# Nanobody substitutions at the interface with the toxin RelE

The target is the bacterial addiction module toxin RelE.

Target sequence: MQIKKLADDYGVIAECSRILPEEYHSALIEAIAELEDNNNYITKDFPKTRLHKVTGIKWNVYRADIDKISGWRLHVKFGQDDQRIHLCQVVEGQNHDEVVKVIKRQKERFKKKDL

Starting nanobody, numbered sequentially along the chain: EVQLVESGGGLVKPGGSLRLSCAASGFPIRLYLMAWFRQAPGKEREFVSAIGILGRTEYARSVKGRFTISRDNAKNSLYLQMNSLRAEDTAVYYCAASENIYIVDDPSKYIYWGQGTLVTVSS

In silico complex, binder last:
Amino acid sequence: MQIKKLADDYGVIAECSRILPEEYHSALIEAIAELEDNNNYITKDFPKTRLHKVTGIKWNVYRADIDKISGWRLHVKFGQDDQRIHLCQVVEGQNHDEVVKVIKRQKERFKKKDL
Amino acid sequence: EVQLVESGGGLVKPGGSLRLSCAASGFPIRLYLMAWFRQAPGKEREFVSAIGILGRTEYARSVKGRFTISRDNAKNSLYLQMNSLRAEDTAVYYCAASENIYIVDDPSKYIYWGQGTLVTVSS
Repeated sequence: MQIKKLADDYGVIAECSRILPEEYHSALIEAIAELEDNNNYITKDFPKTRLHKVTGIKWNVYRADIDKISGWRLHVKFGQDDQRIHLCQVVEGQNHDEVVKVIKRQKERFKKKDL
Repeated sequence: EVQLVESGGGLVKPGGSLRLSCAASGFPIRLYLMAWFRQAPGKEREFVSAIGILGRTEYARSVKGRFTISRDNAKNSLYLQMNSLRAEDTAVYYCAASENIYIVDDPSKYIYWGQGTLVTVSS
């Protein structure tokens, strides 16, 4: 997969600056760096984010960890025509809700095809 | 309260050097696109340099090789090392921050601005 730069159409990084505890801010930067590194897509190895597709939903939504222990994570999608990784949600580490329900709370972010 | 406060401007002879600082408060600069812009009298504000959240840097062609942008996330501060200064570098220099992490040279994309610090390059 040929990767492109991250897209933050919904202000997810700014949301992180408000709600993500400071101790995880460096972890967020490391996650973004892993997601923008072409080599990881070639090798299919995402040791930091454990990037993987969310099952049980019809949209192609992916999870990327910010911090494995706390459970803070991103939900992202891959643009079909722009070769970008779109940040769609930051999810609190203590959120135990079903993942499909969490995604559907902001479904407009996941349904829109690339602009 | 968000603030950006520039310092380090002054009078310098051509060929000299200055180091500008920008102290940020109220937000963590490590999560923002940070940039320097400048404005000479009677001219529009122009892009000088930017540093992204992953540390990638961009420079206007007129300053590339002479200016170096850097930041210190622990001190929440942005810097511009200006070497080989020329008369055309005379301007008020502004520190700015953007939530848009990829569009570096459009001042309309920056949400936080400092008050500016004057750099004068003259014989």

All structures and outcomes described here are computed predictions, and none has been measured experimentally.

## 1. P28R

Pro28, in CDR1 of the nanobody, becomes arginine. The starting design has no reliable placement on RelE, so the proline has no assignable contacts. The variant is favored by the calculation and becomes the working design. Arg28 rests against target Glu22. Its reach and positive charge may suit this acidic neighbor, although no salt bridge is seen, and removing proline may also free the loop.

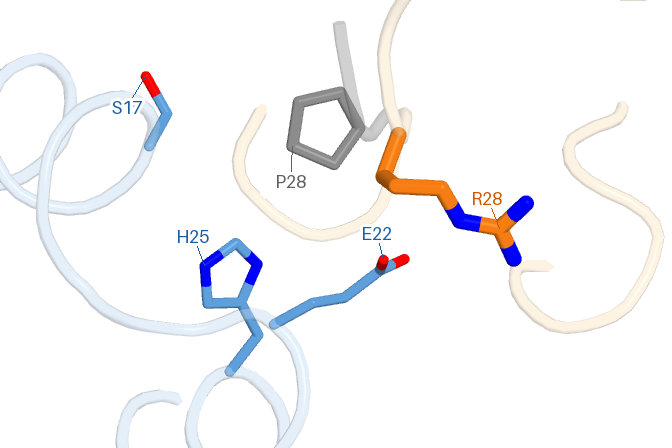
P28R near target Ser17, Glu22 and His25, with the old side chain in gray, the new one in orange and target residues in blue. Throughout, dashed lines are the polar contacts of just the one model drawn; some don't hold up in repeat predictions, and the text doesn't count them.

## 2. R30D

Aspartate replaces CDR1 Arg30, which lies against target His25 and Ile29 and hydrogen-bonds to Ser26. The variant comes out far behind in the prediction, with no dependable pose. A short carboxylate probably cannot cover this helical surface as the aliphatic stem of arginine does.

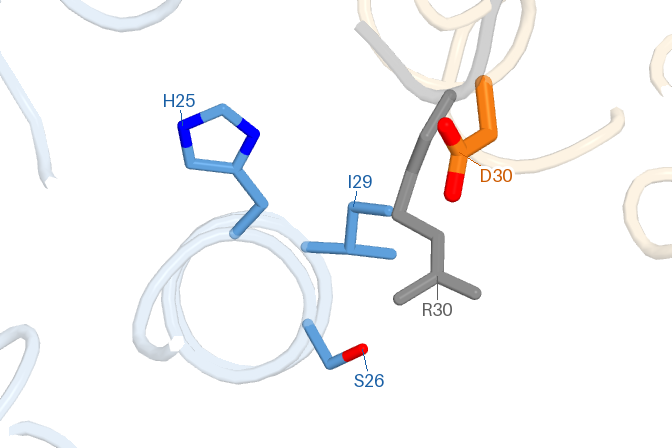
R30D beside target His25, Ser26 and Ile29.

## 3. R56N

CDR2 Arg56, which forms a salt bridge with target Glu36, changes to asparagine. The prediction is essentially unchanged, and the working design keeps arginine. Asn56 makes no persistent contact with RelE, suggesting that the salt bridge adds little here, as is common for charge pairs exposed to water.

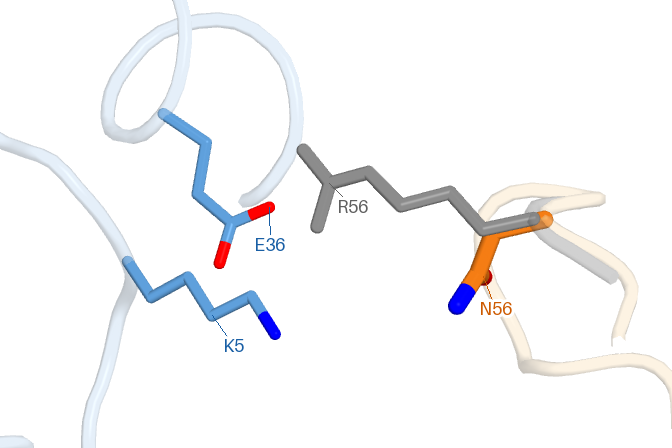
R56N with target Lys5 and Glu36.

## 4. R30G/L54W

This variant removes the side chain of nanobody Arg30, which contacts target His25, Ser26 and Ile29, and enlarges CDR2 Leu54, which meets target Ile32, Ala33 and Glu36. It is strongly disfavored by the calculation, and the complex becomes uncertain. Glycine gives up packing and tryptophan may crowd the target helix, but their effects cannot be separated.

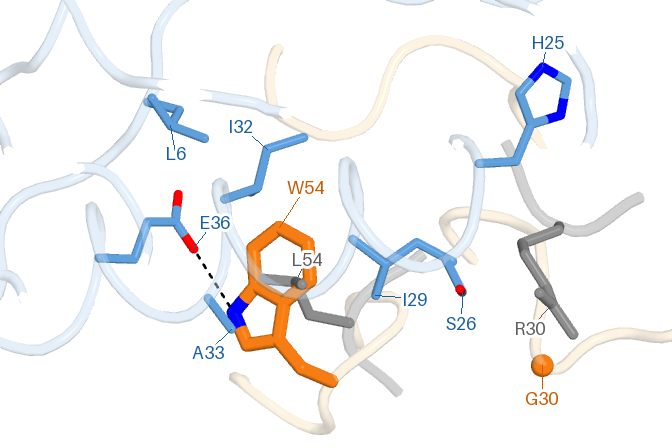
R30G/L54W with target Leu6, His25, Ser26, Ile29, Ile32, Ala33 and Glu36.

## 5. L31Y/I53V

Tyrosine replaces CDR1 Leu31, which sits among target Cys16, Ser17, His25, Leu28 and Ile29, while valine replaces CDR2 Ile53, which touches target Ile29. The modelled interaction gets much weaker, and no reliable arrangement emerges. The leucine occupies a niche between helical segments that may be too tight for a ring, although shortening residue 53 could also contribute.

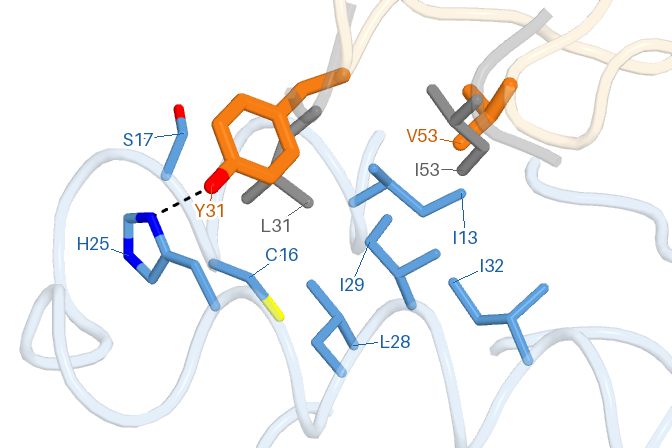
L31Y/I53V among target Ile13, Cys16, Ser17, His25, Leu28, Ile29 and Ile32.

## 6. Y32W/I53V

CDR1 Tyr32, which only grazes target Ser17, becomes tryptophan, and nanobody Ile53, next to target Ile29, again becomes valine. The pair falls far behind in the prediction, leaving the nanobody without a settled position. The slight contact of Tyr32 does not explain so large a loss; altered loop shape or reduced packing at residue 53 might.

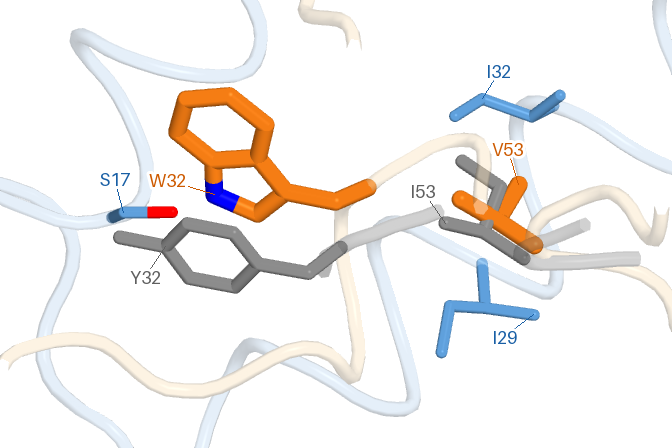
Y32W/I53V near target Ser17, Ile29 and Ile32.

## 7. I53M

Nanobody Ile53, in contact with target Ile29, is changed on its own to methionine. The calculation disfavors the variant and cannot place it with confidence. Both residues are hydrophobic, so shape probably matters here, with compact, branched isoleucine fitting better than a longer, flexible chain.

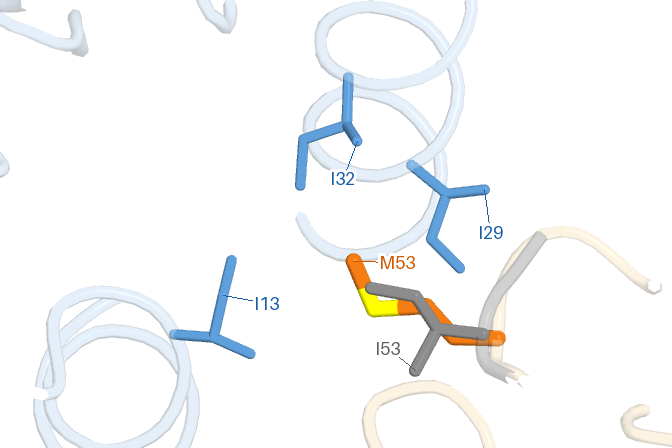
I53M beside target Ile13, Ile29 and Ile32.

## 8. R28H/R30H

Histidines replace CDR1 Arg28, which touches target Glu22, and CDR1 Arg30, which touches target His25, Ser26 and Ile29. The modelled interaction gets weaker, and its geometry is no longer well defined. The shorter, rigid rings may follow the helix surface less easily, though either substitution could be responsible.

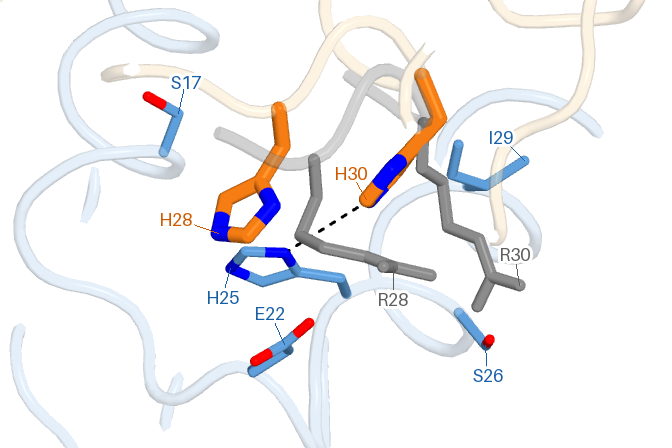
R28H/R30H with target Ser17, Glu22, His25, Ser26 and Ile29.

## 9. Y32H/I53Y

Nanobody Tyr32, in marginal contact with target Ser17, becomes histidine, and nanobody Ile53, against target Ile29, becomes tyrosine. This combination is heavily disfavored by the calculation and yields no trustworthy pose. A bulky ring at 53 plausibly disrupts a close aliphatic fit, but the histidine's share is unknown.

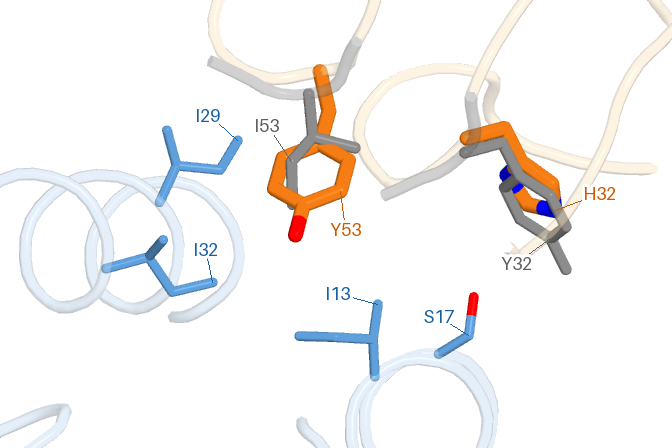
Y32H/I53Y near target Ile13, Ser17, Ile29 and Ile32.

## 10. I101Y

In CDR3, tyrosine replaces Ile101, which contacts target Leu6, Asp8 and Ile13. The variant comes out ahead in the prediction, so the working design now carries P28R/I101Y. Tyr101 keeps target Leu6 and Ile13, leaves Asp8, and extends to Ile32 and Glu36, hydrogen-bonding to the latter. Tyrosine appears suited to a hydrophobic patch with an acidic rim, offering a ring to the patch and a hydroxyl to the carboxylate.

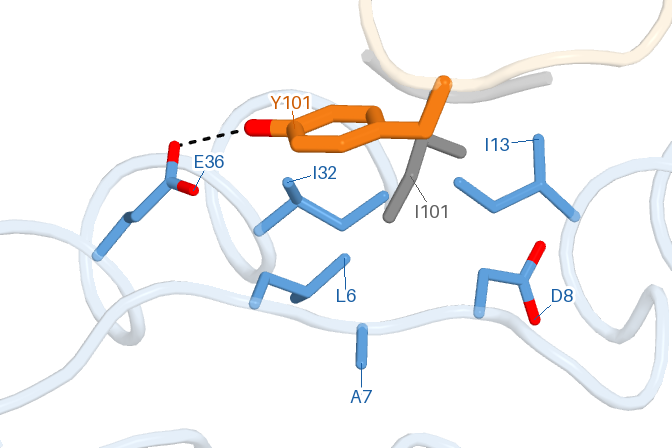
I101Y among target Leu6, Ala7, Asp8, Ile13, Ile32 and Glu36.

## 11. R28T/E99L

Threonine replaces nanobody Arg28, beside target Glu22, and leucine replaces CDR3 Glu99, which rests on target Ala14. The modelled interaction gets much weaker. Thr28 only brushes target Glu22, while Leu99 still meets target Ala14. Elsewhere, nanobody Leu54 gains contact with target Ile29, and nanobody Tyr102 loses a hydrogen bond to target Glu36. That loss and the shorter reach at 28 may both matter, but neither substitution is tested alone.

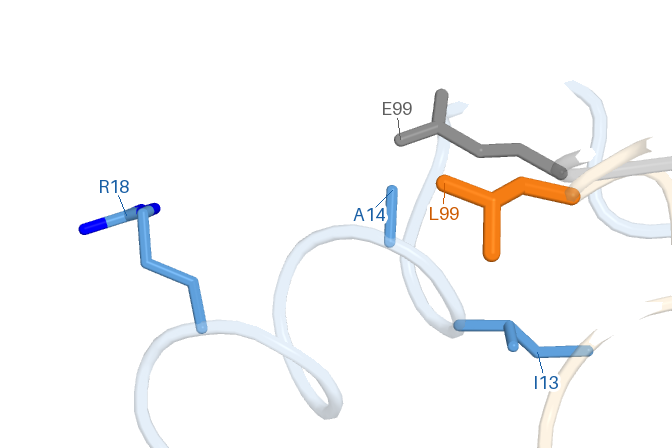
E99L with target Ile13, Ala14 and Arg18.

## 12. Y101K

Lysine replaces nanobody Tyr101, which lies against target Leu6, Ile13 and Ile32 and hydrogen-bonds to Glu36. The variant is strongly disfavored by the calculation, with no reliable docking. Although lysine could in principle pair with target Glu36, charge seems a poor substitute for a ring over this largely nonpolar patch.

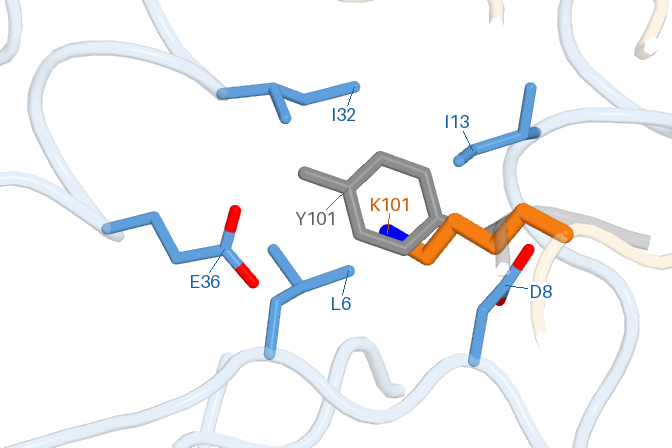
Y101K, laid onto the working design's pose, with target Leu6, Asp8, Ile13, Ile32 and Glu36.

## 13. Y101G

Glycine at nanobody position 101 removes the tyrosine side chain that spans target Leu6, Ile13, Ile32 and Glu36. The prediction puts this variant far behind and leaves its placement unresolved. Lost hydrophobic packing is the likely cause, perhaps compounded by a more flexible CDR3.

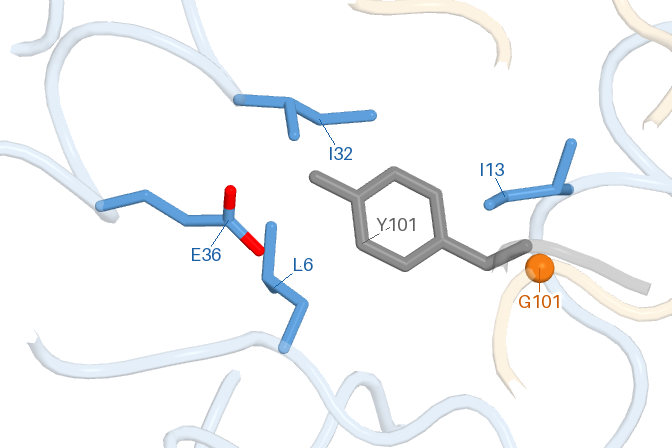
Y101G beside target Leu6, Ile13, Ile32 and Glu36.

## 14. R28P/R30E

Nanobody Arg28, next to target Glu22, reverts to proline, and nanobody Arg30, now touching only target His25 and Ile29, becomes glutamate. The modelled interaction weakens sharply, and no clear pose remains. The reversion undoes an earlier gain, and a carboxylate may be unwelcome beside target Ile29, as R30D also suggests.

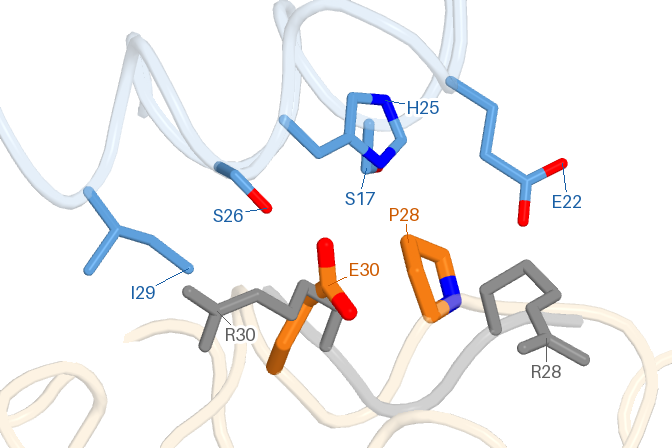
R28P/R30E near target Ser17, Glu22, His25, Ser26 and Ile29.

## 15. L31F/Y32L

Phenylalanine replaces CDR1 Leu31, enclosed by target Cys16, Ser17, His25, Leu28 and Ile29, and leucine replaces CDR1 Tyr32, which now rests on target Ser17. The variant comes out far behind in the prediction and cannot be positioned reliably. This again suggests that the niche does not accommodate an aromatic ring, although both variants with a ring at 31 carry a second substitution.

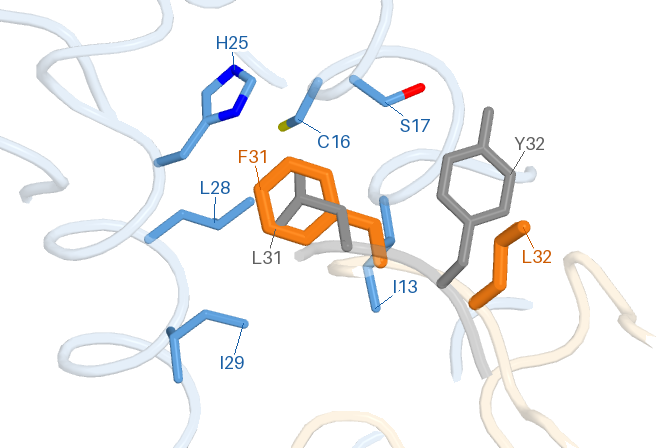
L31F/Y32L among target Ile13, Cys16, Ser17, His25, Leu28 and Ile29.

## 16. L31N

Nanobody Leu31 alone changes to asparagine, in the same niche lined by target Cys16, Ser17, His25, Leu28 and Ile29. The calculation strongly disfavors the change and finds no convincing complex. Asparagine is close to leucine in size, so polarity is the probable problem: burying an amide is costly without hydrogen-bond partners.

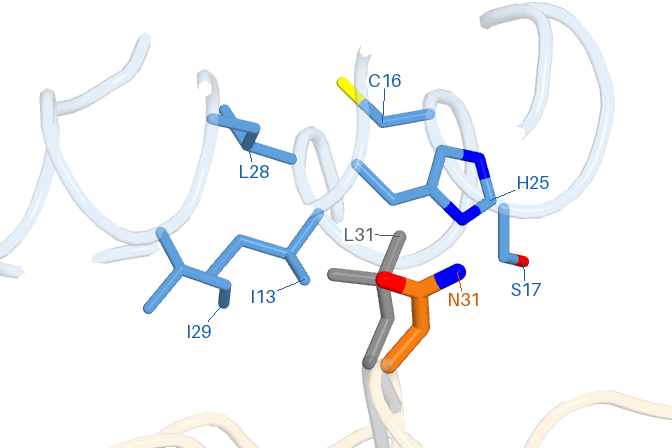
L31N, laid onto the working design's pose, with target Ile13, Cys16, Ser17, His25, Leu28 and Ile29.

## 17. Y101F

Phenylalanine at nanobody position 101 removes only the hydroxyl of the tyrosine, which hydrogen-bonds to target Glu36. The modelled interaction gets weaker. Phe101 still contacts target Leu6, Ile13, Ile32 and Glu36, but the hydrogen bond is gone. The comparison suggests that the ring is enough to hold the pose and that the hydroxyl adds a contribution of its own.

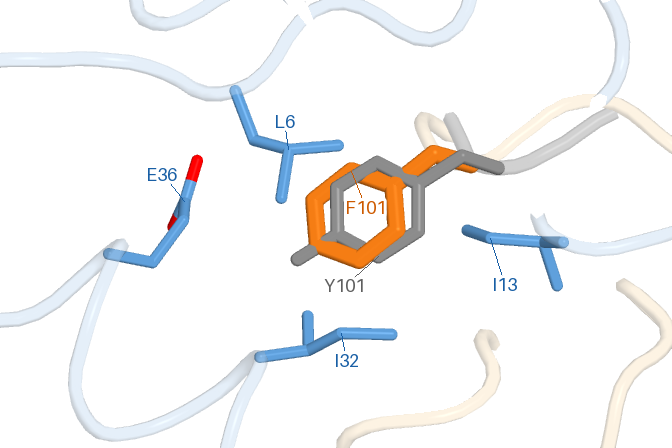
Y101F with target Leu6, Ile13, Ile32 and Glu36.

## 18. R30Q/Y101H

Glutamine replaces nanobody Arg30, against target His25 and Ile29, and histidine replaces nanobody Tyr101, against target Leu6, Ile13, Ile32 and Glu36. The variant comes out about level in the prediction and is not carried forward. Gln30 preserves the arginine's packing and hydrogen-bonds to target Ser26, whereas His101 retains only target Ile13. Nanobody Tyr102 gains contact with target Ala7 and loses its hydrogen bond to target Glu36. A gain at 30 may offset a loss at 101; in either case, position 30 does not appear to need a positive charge.

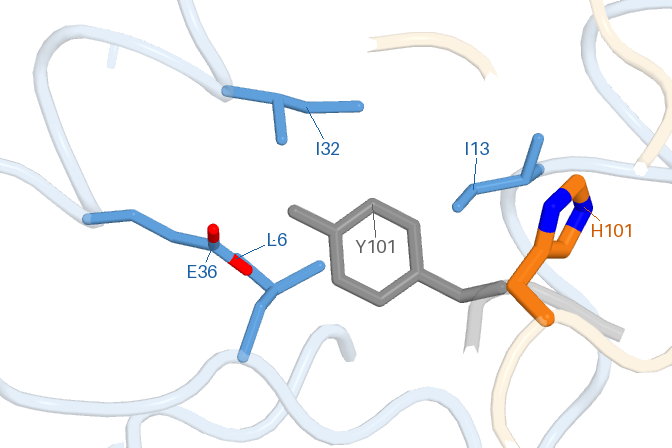
Y101H near target Leu6, Ile13, Ile32 and Glu36.

## 19. R30I/N100S

Isoleucine replaces nanobody Arg30, against target His25 and Ile29, and serine replaces CDR3 Asn100, which has no stable contact with RelE. The variant is strongly favored by the calculation and becomes the working design. Ile30 covers target His25, Ser26 and Ile29, while Ser100 likewise makes no lasting contact. The gain comes even though nanobody Tyr102 loses its contact with target Leu6 and its hydrogen bond to target Glu36. Compact hydrophobic packing by Ile30 is a plausible explanation, but an effect of Ser100 on CDR3 shape cannot be excluded.

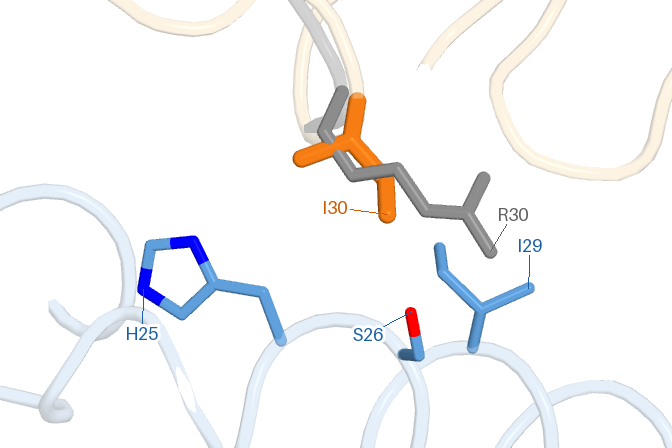
R30I beside target His25, Ser26 and Ile29.

## Final design and the preferences of RelE

The best design overall carries P28R/R30I/N100S/I101Y. It comes out far ahead of the starting nanobody in the prediction, and its interface is modelled with confidence.

Final sequence: EVQLVESGGGLVKPGGSLRLSCAASGFRIILYLMAWFRQAPGKEREFVSAIGILGRTEYARSVKGRFTISRDNAKNSLYLQMNSLRAEDTAVYYCAASESYYIVDDPSKYIYWGQGTLVTVSS

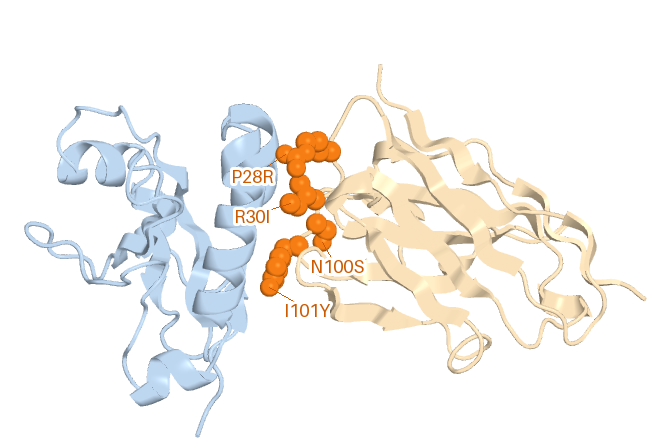
The final complex, with RelE in pale blue, the nanobody in pale orange and the side chains of P28R/R30I/N100S/I101Y as orange spheres.

The predictions favor a binder that lays aliphatic side chains along the target helix from His25 to Ala33. Nanobody Leu31 fills the niche beside target Cys16 and Leu28, and nanobody Ile30, Leu31 and Ile53 converge on target Ile29. Nanobody Ile53 also reaches target Ile13, and nanobody Leu54, never varied alone, covers target Ile32 and Ala33. At nanobody position 101, the calculation prefers a ring with a hydrogen-bond donor at its tip, as tyrosine covers target Leu6, Ile13 and Ile32 while bonding to Glu36.

Polar residues surround this core. Nanobody Arg28 meets target Glu22, and nanobody Glu99 meets target Ala14. Nanobody Tyr102 lies against target Ala7 and hydrogen-bonds to target Asp9 and the backbone of target Asp8. The salt bridge from nanobody Arg56 to target Glu36 persists, although it appears dispensable where tested.

Single substitutions indicate that the predictions disfavor aspartate at nanobody position 30, a polar amide at 31, methionine at 53, and loss of the ring or hydroxyl at 101. Aromatic residues at 31, 53 or 54 and replacements of Tyr32 also come out behind, but only in paired substitutions, so the case for avoiding them is less certain.